The binder covers a sheet of strands and the adjoining loops on ribosome-associated translation inhibitor RaiA from a Candidatus Woesearchaeota archaeon, a surface where nonpolar side chains lie among charged ones. All structures and outcomes here come from computational prediction rather than measurement, so real binding may differ.

Target sequence: MKTDEIKFVGMDLLNDVEKETINKLSTEYFDRIKRALNNLTEMIVITKIYGDTGKPDKRKKYDIHIKASSPNHIFTSTRAADWDIARTMHKACNECLAQIEHKLHTHDQRPKGLTRYPQRRRSHK

The starting design is a two-helix minibinder of 67 residues: GEEEEEELLEEILELIEQMIDMVEFFLEAIEEIDSEDDREYAEELLAEIIAEYISIIYRKYLELASQ

The predicted pose of the binder on its target:
Amino acid sequence: MKTDEIKFVGMDLLNDVEKETINKLSTEYFDRIKRALNNLTEMIVITKIYGDTGKPDKRKKYDIHIKASSPNHIFTSTRAADWDIARTMHKACNECLAQIEHKLHTHDQRPKGLTRYPQRRRSHK
Amino acid sequence: GEEEEEELLEEILELIEQMIDMVEFFLEAIEEIDSEDDREYAEELLAEIIAEYISIIYRKYLELASQ
Repeated sequence: MKTDEIKFVGMDLLNDVEKETINKLSTEYFDRIKRALNNLTEMIVITKIYGDTGKPDKRKKYDIHIKASSPNHIFTSTRAADWDIARTMHKACNECLAQIEHKLHTHDQRPKGLTRYPQRRRSHK
Repeated sequence: GEEEEEELLEEILELIEQMIDMVEFFLEAIEEIDSEDDREYAEELLAEIIAEYISIIYRKYLELASQ
């Protein structure tokens, strides 16, 4: 899905194959994230590259951050780094999905403010 | 109640920390951009991201202040 709701930073550092990989995976995961977070307004994909891209035998390492936004919540993926760009993007998107699912499952059955199991761990702080 | 106020404050602090971390990563990514047009796009997007964080933080602060 090519939408104005997916924005990219750092794509100019990627070659054409890498760009195509990011675009394809972003579209596929945007649909999954939107189903998990039905009021999704924007997804931003930020790519950094480590390593010397001017040396042909030096291996690039990718670091991908994702920000998925709704009116009241922001979910971020900050820990995805790998030498394979597709694997990095998969890690980033799955981290983001896991955060969304955790937030929604924790609050599915109860209004905010009711006692919940995780809240007991924080009573001593 | 007091638990709700503490949870709300923790959410605000987490958002501030997330915003700072995102800004730092984004600025590092911007440094690698050679194209002036692409850099300008990224800077404008960063400003939008900060505004979004501030908007959510502010709404949670108003909720906390109404307690």

What does E52Q do to the binder's second helix, where E52 pairs with the target's K67, hydrogen bonds to S69, touches I74 and sits near the like-charged E42?

Result: The mutant ranks about level with the start, which stays the current lead. Q52 hydrogen bonds to target K67 and S69, so relief from repulsion may offset the lost salt bridge.

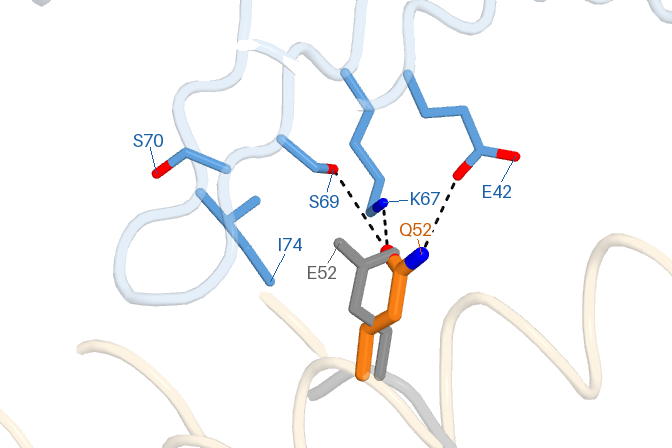
E52Q is shown near target E42, K67 and S69, with the old side chain gray, the new orange and target residues blue. These views use one predicted model apiece and draw its polar contacts as dashes; the text goes by what most predictions agree on, which may be fewer bonds.

What if that same glutamate becomes histidine, E52H, while D38Q replaces a second-helix acid near the target's D12?

Result: Predicted binding is stronger, and both changes enter the current lead. H52 hydrogen bonds to target K67 and the backbone of S70 and P71, while Q38 only grazes D12. The backbone bonds, reduced repulsion or both could be responsible.

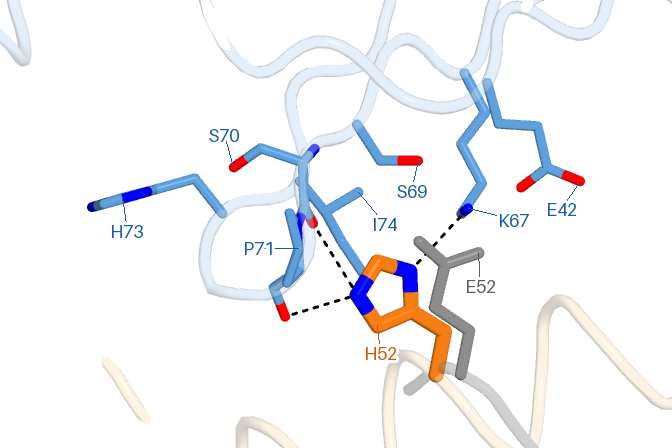
E52H is shown with target K67, S70, P71 and I74.

How does A29V fare, enlarging a first-helix alanine that rests against the target's K48?

Result: It ranks higher and is kept. V29 still meets target K48 and also reaches I46, probably filling nonpolar space that alanine leaves empty.

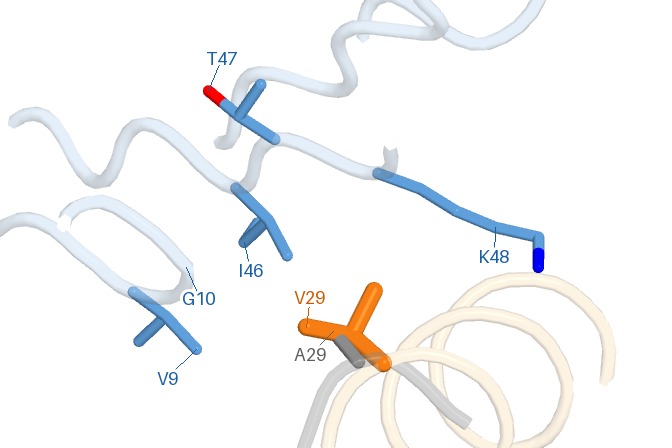
A29V appears beside target V9, I46 and K48.

What comes of combining E48Y and H52I? Binder E48 pairs with target K7 near E42, while H52 bonds to target K67, S70 and P71.

Result: A large predicted loss rules out the pair. Y48 lies against target E42 and I52 against I74, but the salt bridge and hydrogen bonds disappear. Nonpolar contact seems a poor substitute, though neither change is tested alone.

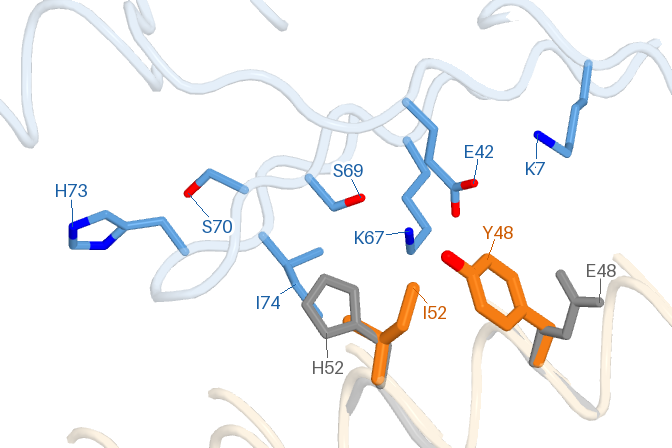
H52I and E48Y are drawn with target K7, E42, K67 and I74.

What happens with L45D, which puts an acid where a second-helix leucine touches the target's K7 and I44?

Result: The mutant ranks far lower. D45 forms a salt bridge with target K7 but leaves I44, and binder A42 loses target V9. The charge pair apparently cannot repay the lost hydrophobic packing.

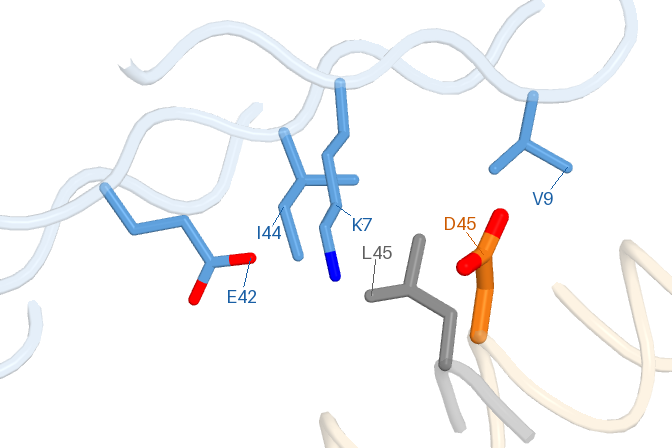
L45D is shown among target K7, V9 and I44.

How about F26V, shrinking a first-helix ring that lies against the target's V9 and I46?

Result: This mutant is predicted to bind more tightly and becomes the current lead. V26 keeps target I46, while binder V29 picks up target V9. The smaller side chain may let the helix settle better against the sheet.

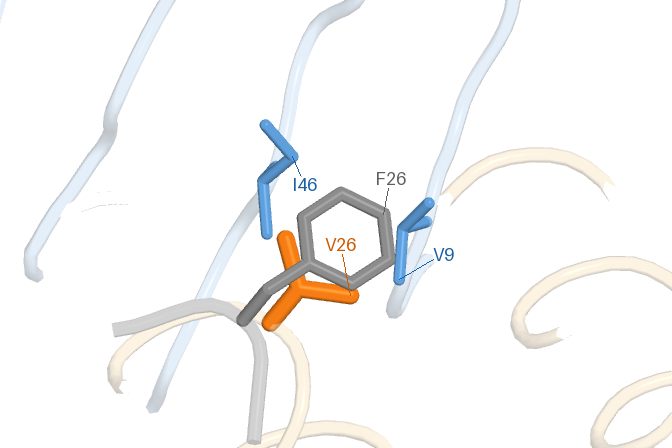
F26V appears with target V9 and I46.

What is the effect of E4I, early in the first helix, where the glutamate has no lasting contact with the target?

Result: Predicted binding is essentially unchanged, and E4 stays. Isoleucine makes no stable contact either, which probably explains the tie.

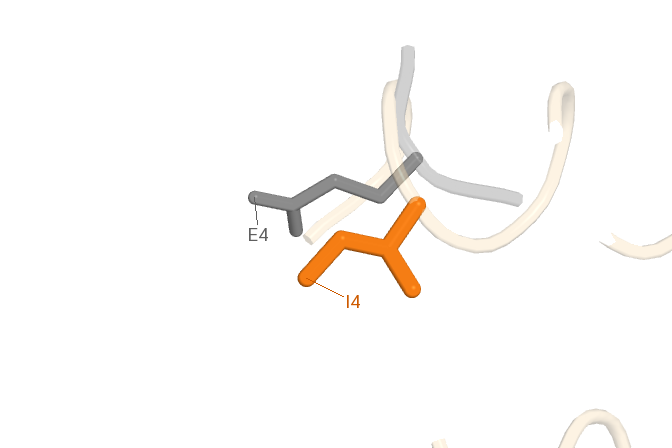
E4I is shown with no target residue near enough to draw.

What follows from Y53Q, replacing a second-helix tyrosine that leans on the target's K67 and I74?

Result: The mutant is expected to be a weaker binder. Q53 keeps target I74 but loses K67, and binder H52 loses its bond to target P71. The ring may supply a broad surface for the lysine's hydrocarbon stem.

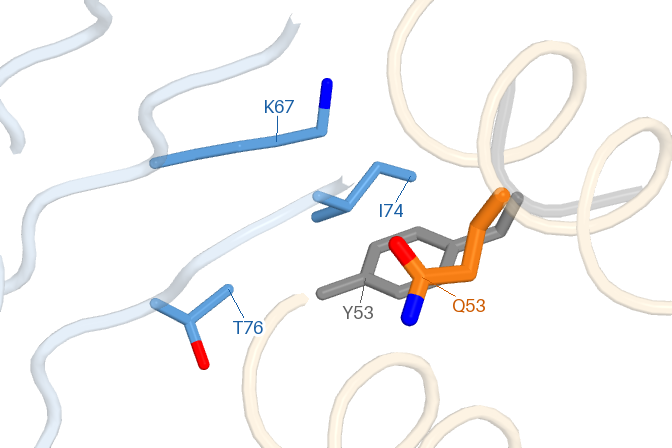
Y53Q is drawn beside target K67, I74 and T76.

How do F25W and I49L fare together? Binder F25 covers target I46, K48, D63 and H65, and binder I49 touches target I44 and K67.

Result: Predicted binding is much weaker. W25 keeps the same partners, but L49 loses target I44, and binder H52 again lets go of target P71. Tryptophan's bulk or leucine's different branching could be disturbing the fit.

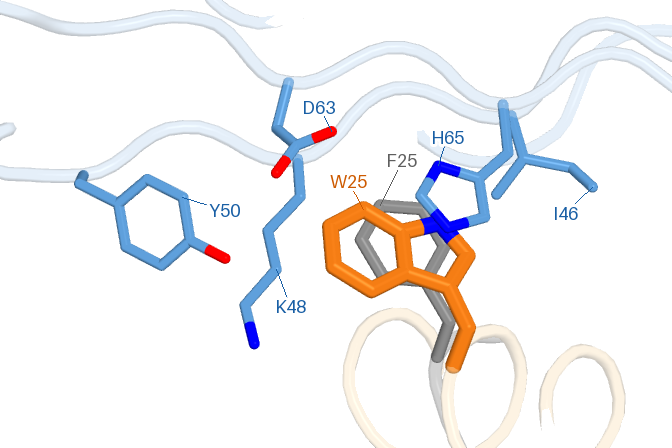
F25W is shown with target I46, K48, D63 and H65.

And F25V alone, putting a small side chain over those same target residues?

Result: It ranks about the same, so F25 remains. V25 gives up target D63 and binder E28 loses its salt bridge, while binder Q18 gains a hydrogen bond to target T76. These shifts may balance, suggesting that the ring is dispensable.

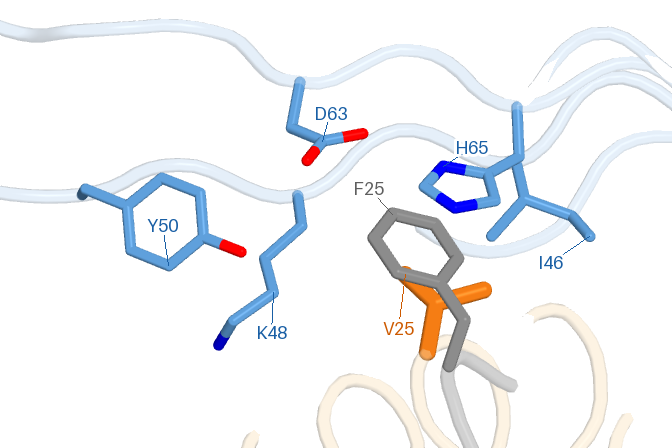
F25V is shown with target I46, K48, D63 and H65.

What do I56V and K60R do late in the second helix? I56 touches the target's N72, H73 and I74, whereas K60 has no regular partner.

Result: The pair brings a predicted gain and is carried forward. V56 retains target N72 and I74, and R60 hydrogen bonds to the N72 backbone, despite nearing the positive K103. Binder E11 and Q18 also bond to target K103 and T76, respectively. The added polar contacts may help, but the credit cannot be divided between the changes.

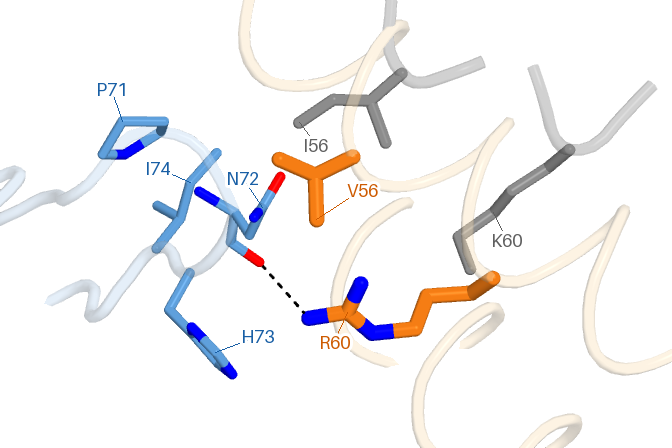
I56V and K60R appear with target P71, N72, H73 and I74.

What about Y53F, removing the hydroxyl from a tyrosine that now hydrogen bonds to target T76 besides touching K67 and I74?

Result: The ranking barely moves, and the current lead stands. F53 lacks the hydrogen bond but still meets target K67 and I74, implying that the ring matters more than the hydroxyl.

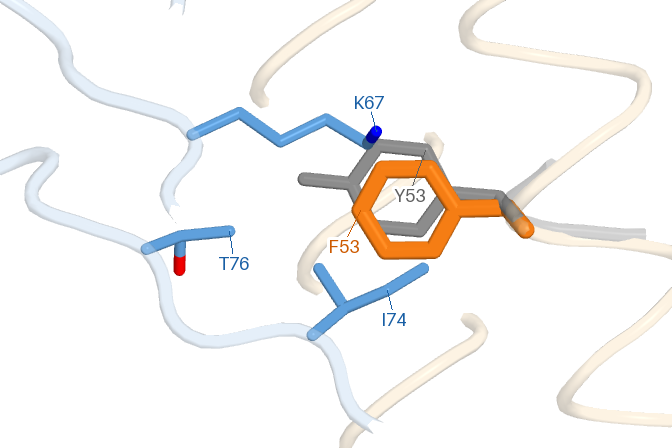
Y53F is drawn beside target K67, I74 and T76.

How does the binder respond to E32Q and Q38M, whose old side chains touch the target's L13 and D12, respectively?

Result: There is no clear predicted gain or loss, and neither is kept. Both contacts persist, and Q32 adds a hydrogen bond to the backbone of target I49. At this edge of the interface, that bond may merely replace one to water.

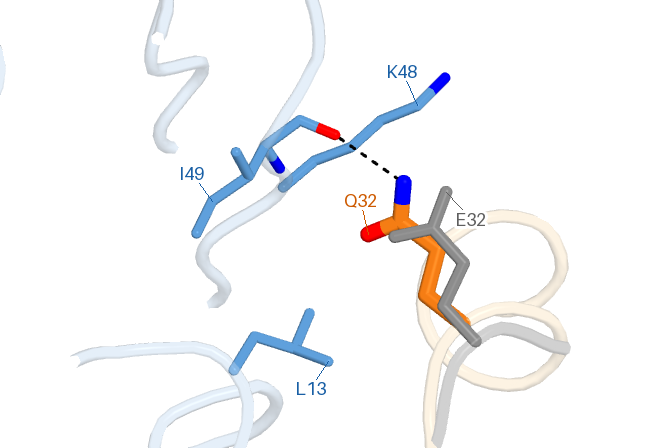
E32Q appears near target L13, K48 and I49.

What if E32D shortens the acid beside target L13 while Y53R replaces the tyrosine contacting target K67, I74 and T76?

Result: The mutant is predicted to bind far more weakly. D32 gains a salt bridge with target K48, but R53 holds only I74. Losing the ring and placing a positive charge near target K67 is a plausible cause, though E32D may contribute.

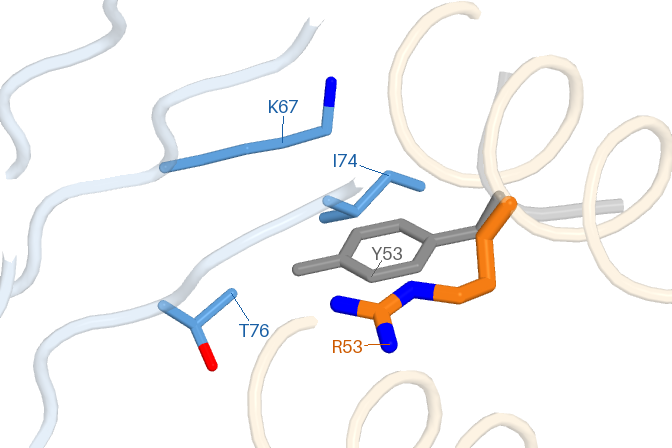
Y53R is shown with target K67, I74 and T76.

What does I49S do alongside Y53F? Binder I49 rests on target I44 and K67, and the tyrosine meets target K67, I74 and T76.

Result: The mutant ranks about even with the current lead, which is retained. S49 loses target I44, while F53 keeps K67 and I74. The contacts do not readily explain this tolerance, but it suggests that losing target I44 is not the whole story behind F25W with I49L.

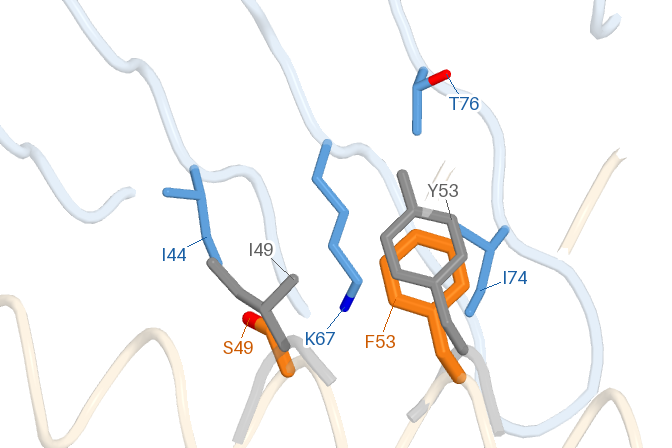
Y53F and I49S appear with target I44, K67, I74 and T76.

How do E28Y and Y53L fare, replacing the first-helix acid paired with target K48 and the ring over target K67 and I74?

Result: This is expected to be a much weaker binder. Y28 touches target K48 without a salt bridge, and L53 has no persistent target contact. Either loss could matter, and the second fits a preference for an aromatic ring at 53.

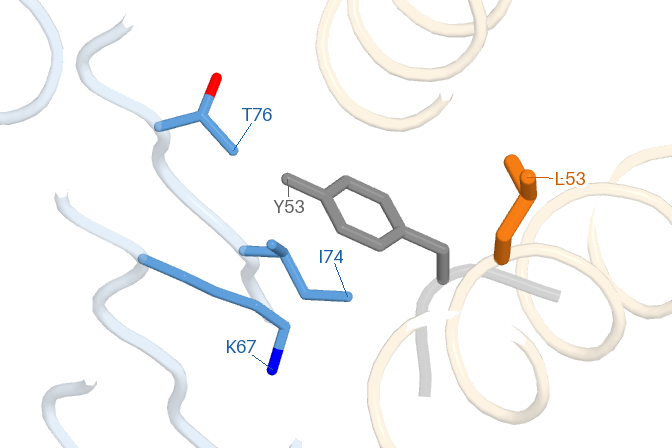
Y53L is drawn beside target K67, I74 and T76.

The best design overall carries F26V, A29V, D38Q, E52H, I56V and K60R. It ranks far higher than the start, and its interface is predicted with confidence.

Final sequence: GEEEEEELLEEILELIEQMIDMVEFVLEVIEEIDSEDQREYAEELLAEIIAHYISVIYRRYLELASQ

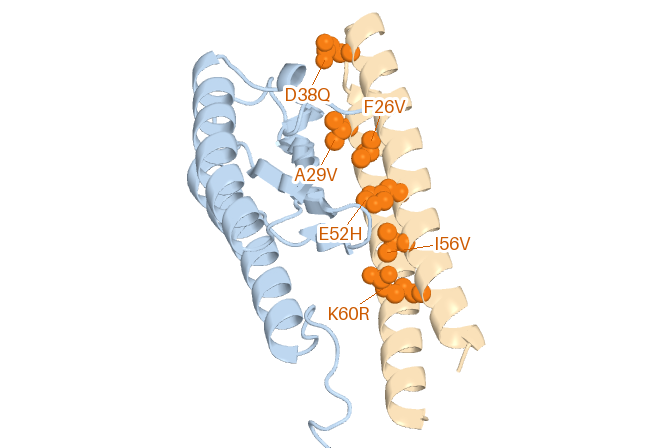
The final complex shows the target in pale blue and the binder in pale orange, with changed side chains as orange spheres.

What does this target want from a binder? The predictions favor compact nonpolar side chains over the target's V9, I44 and I46: valine at binder positions 26 and 29, and leucine at 45. They also favor tyrosine or phenylalanine at 53, against target K67 and I74. Around the target's S70 to N72, they lean toward backbone hydrogen bonds from binder H52 and R60, with V56 nearby, and they lean toward a neutral residue at 38, although all of these rest on paired changes.

Binder positions 4, 25 and 49 tolerate some substitution. The predictions argue against an acid at 45 or losing the ring at 53. Less certainly, they disfavor extra bulk at 25 and trading the acids at 28 and 48, which pair with target K48 and K7, for tyrosine.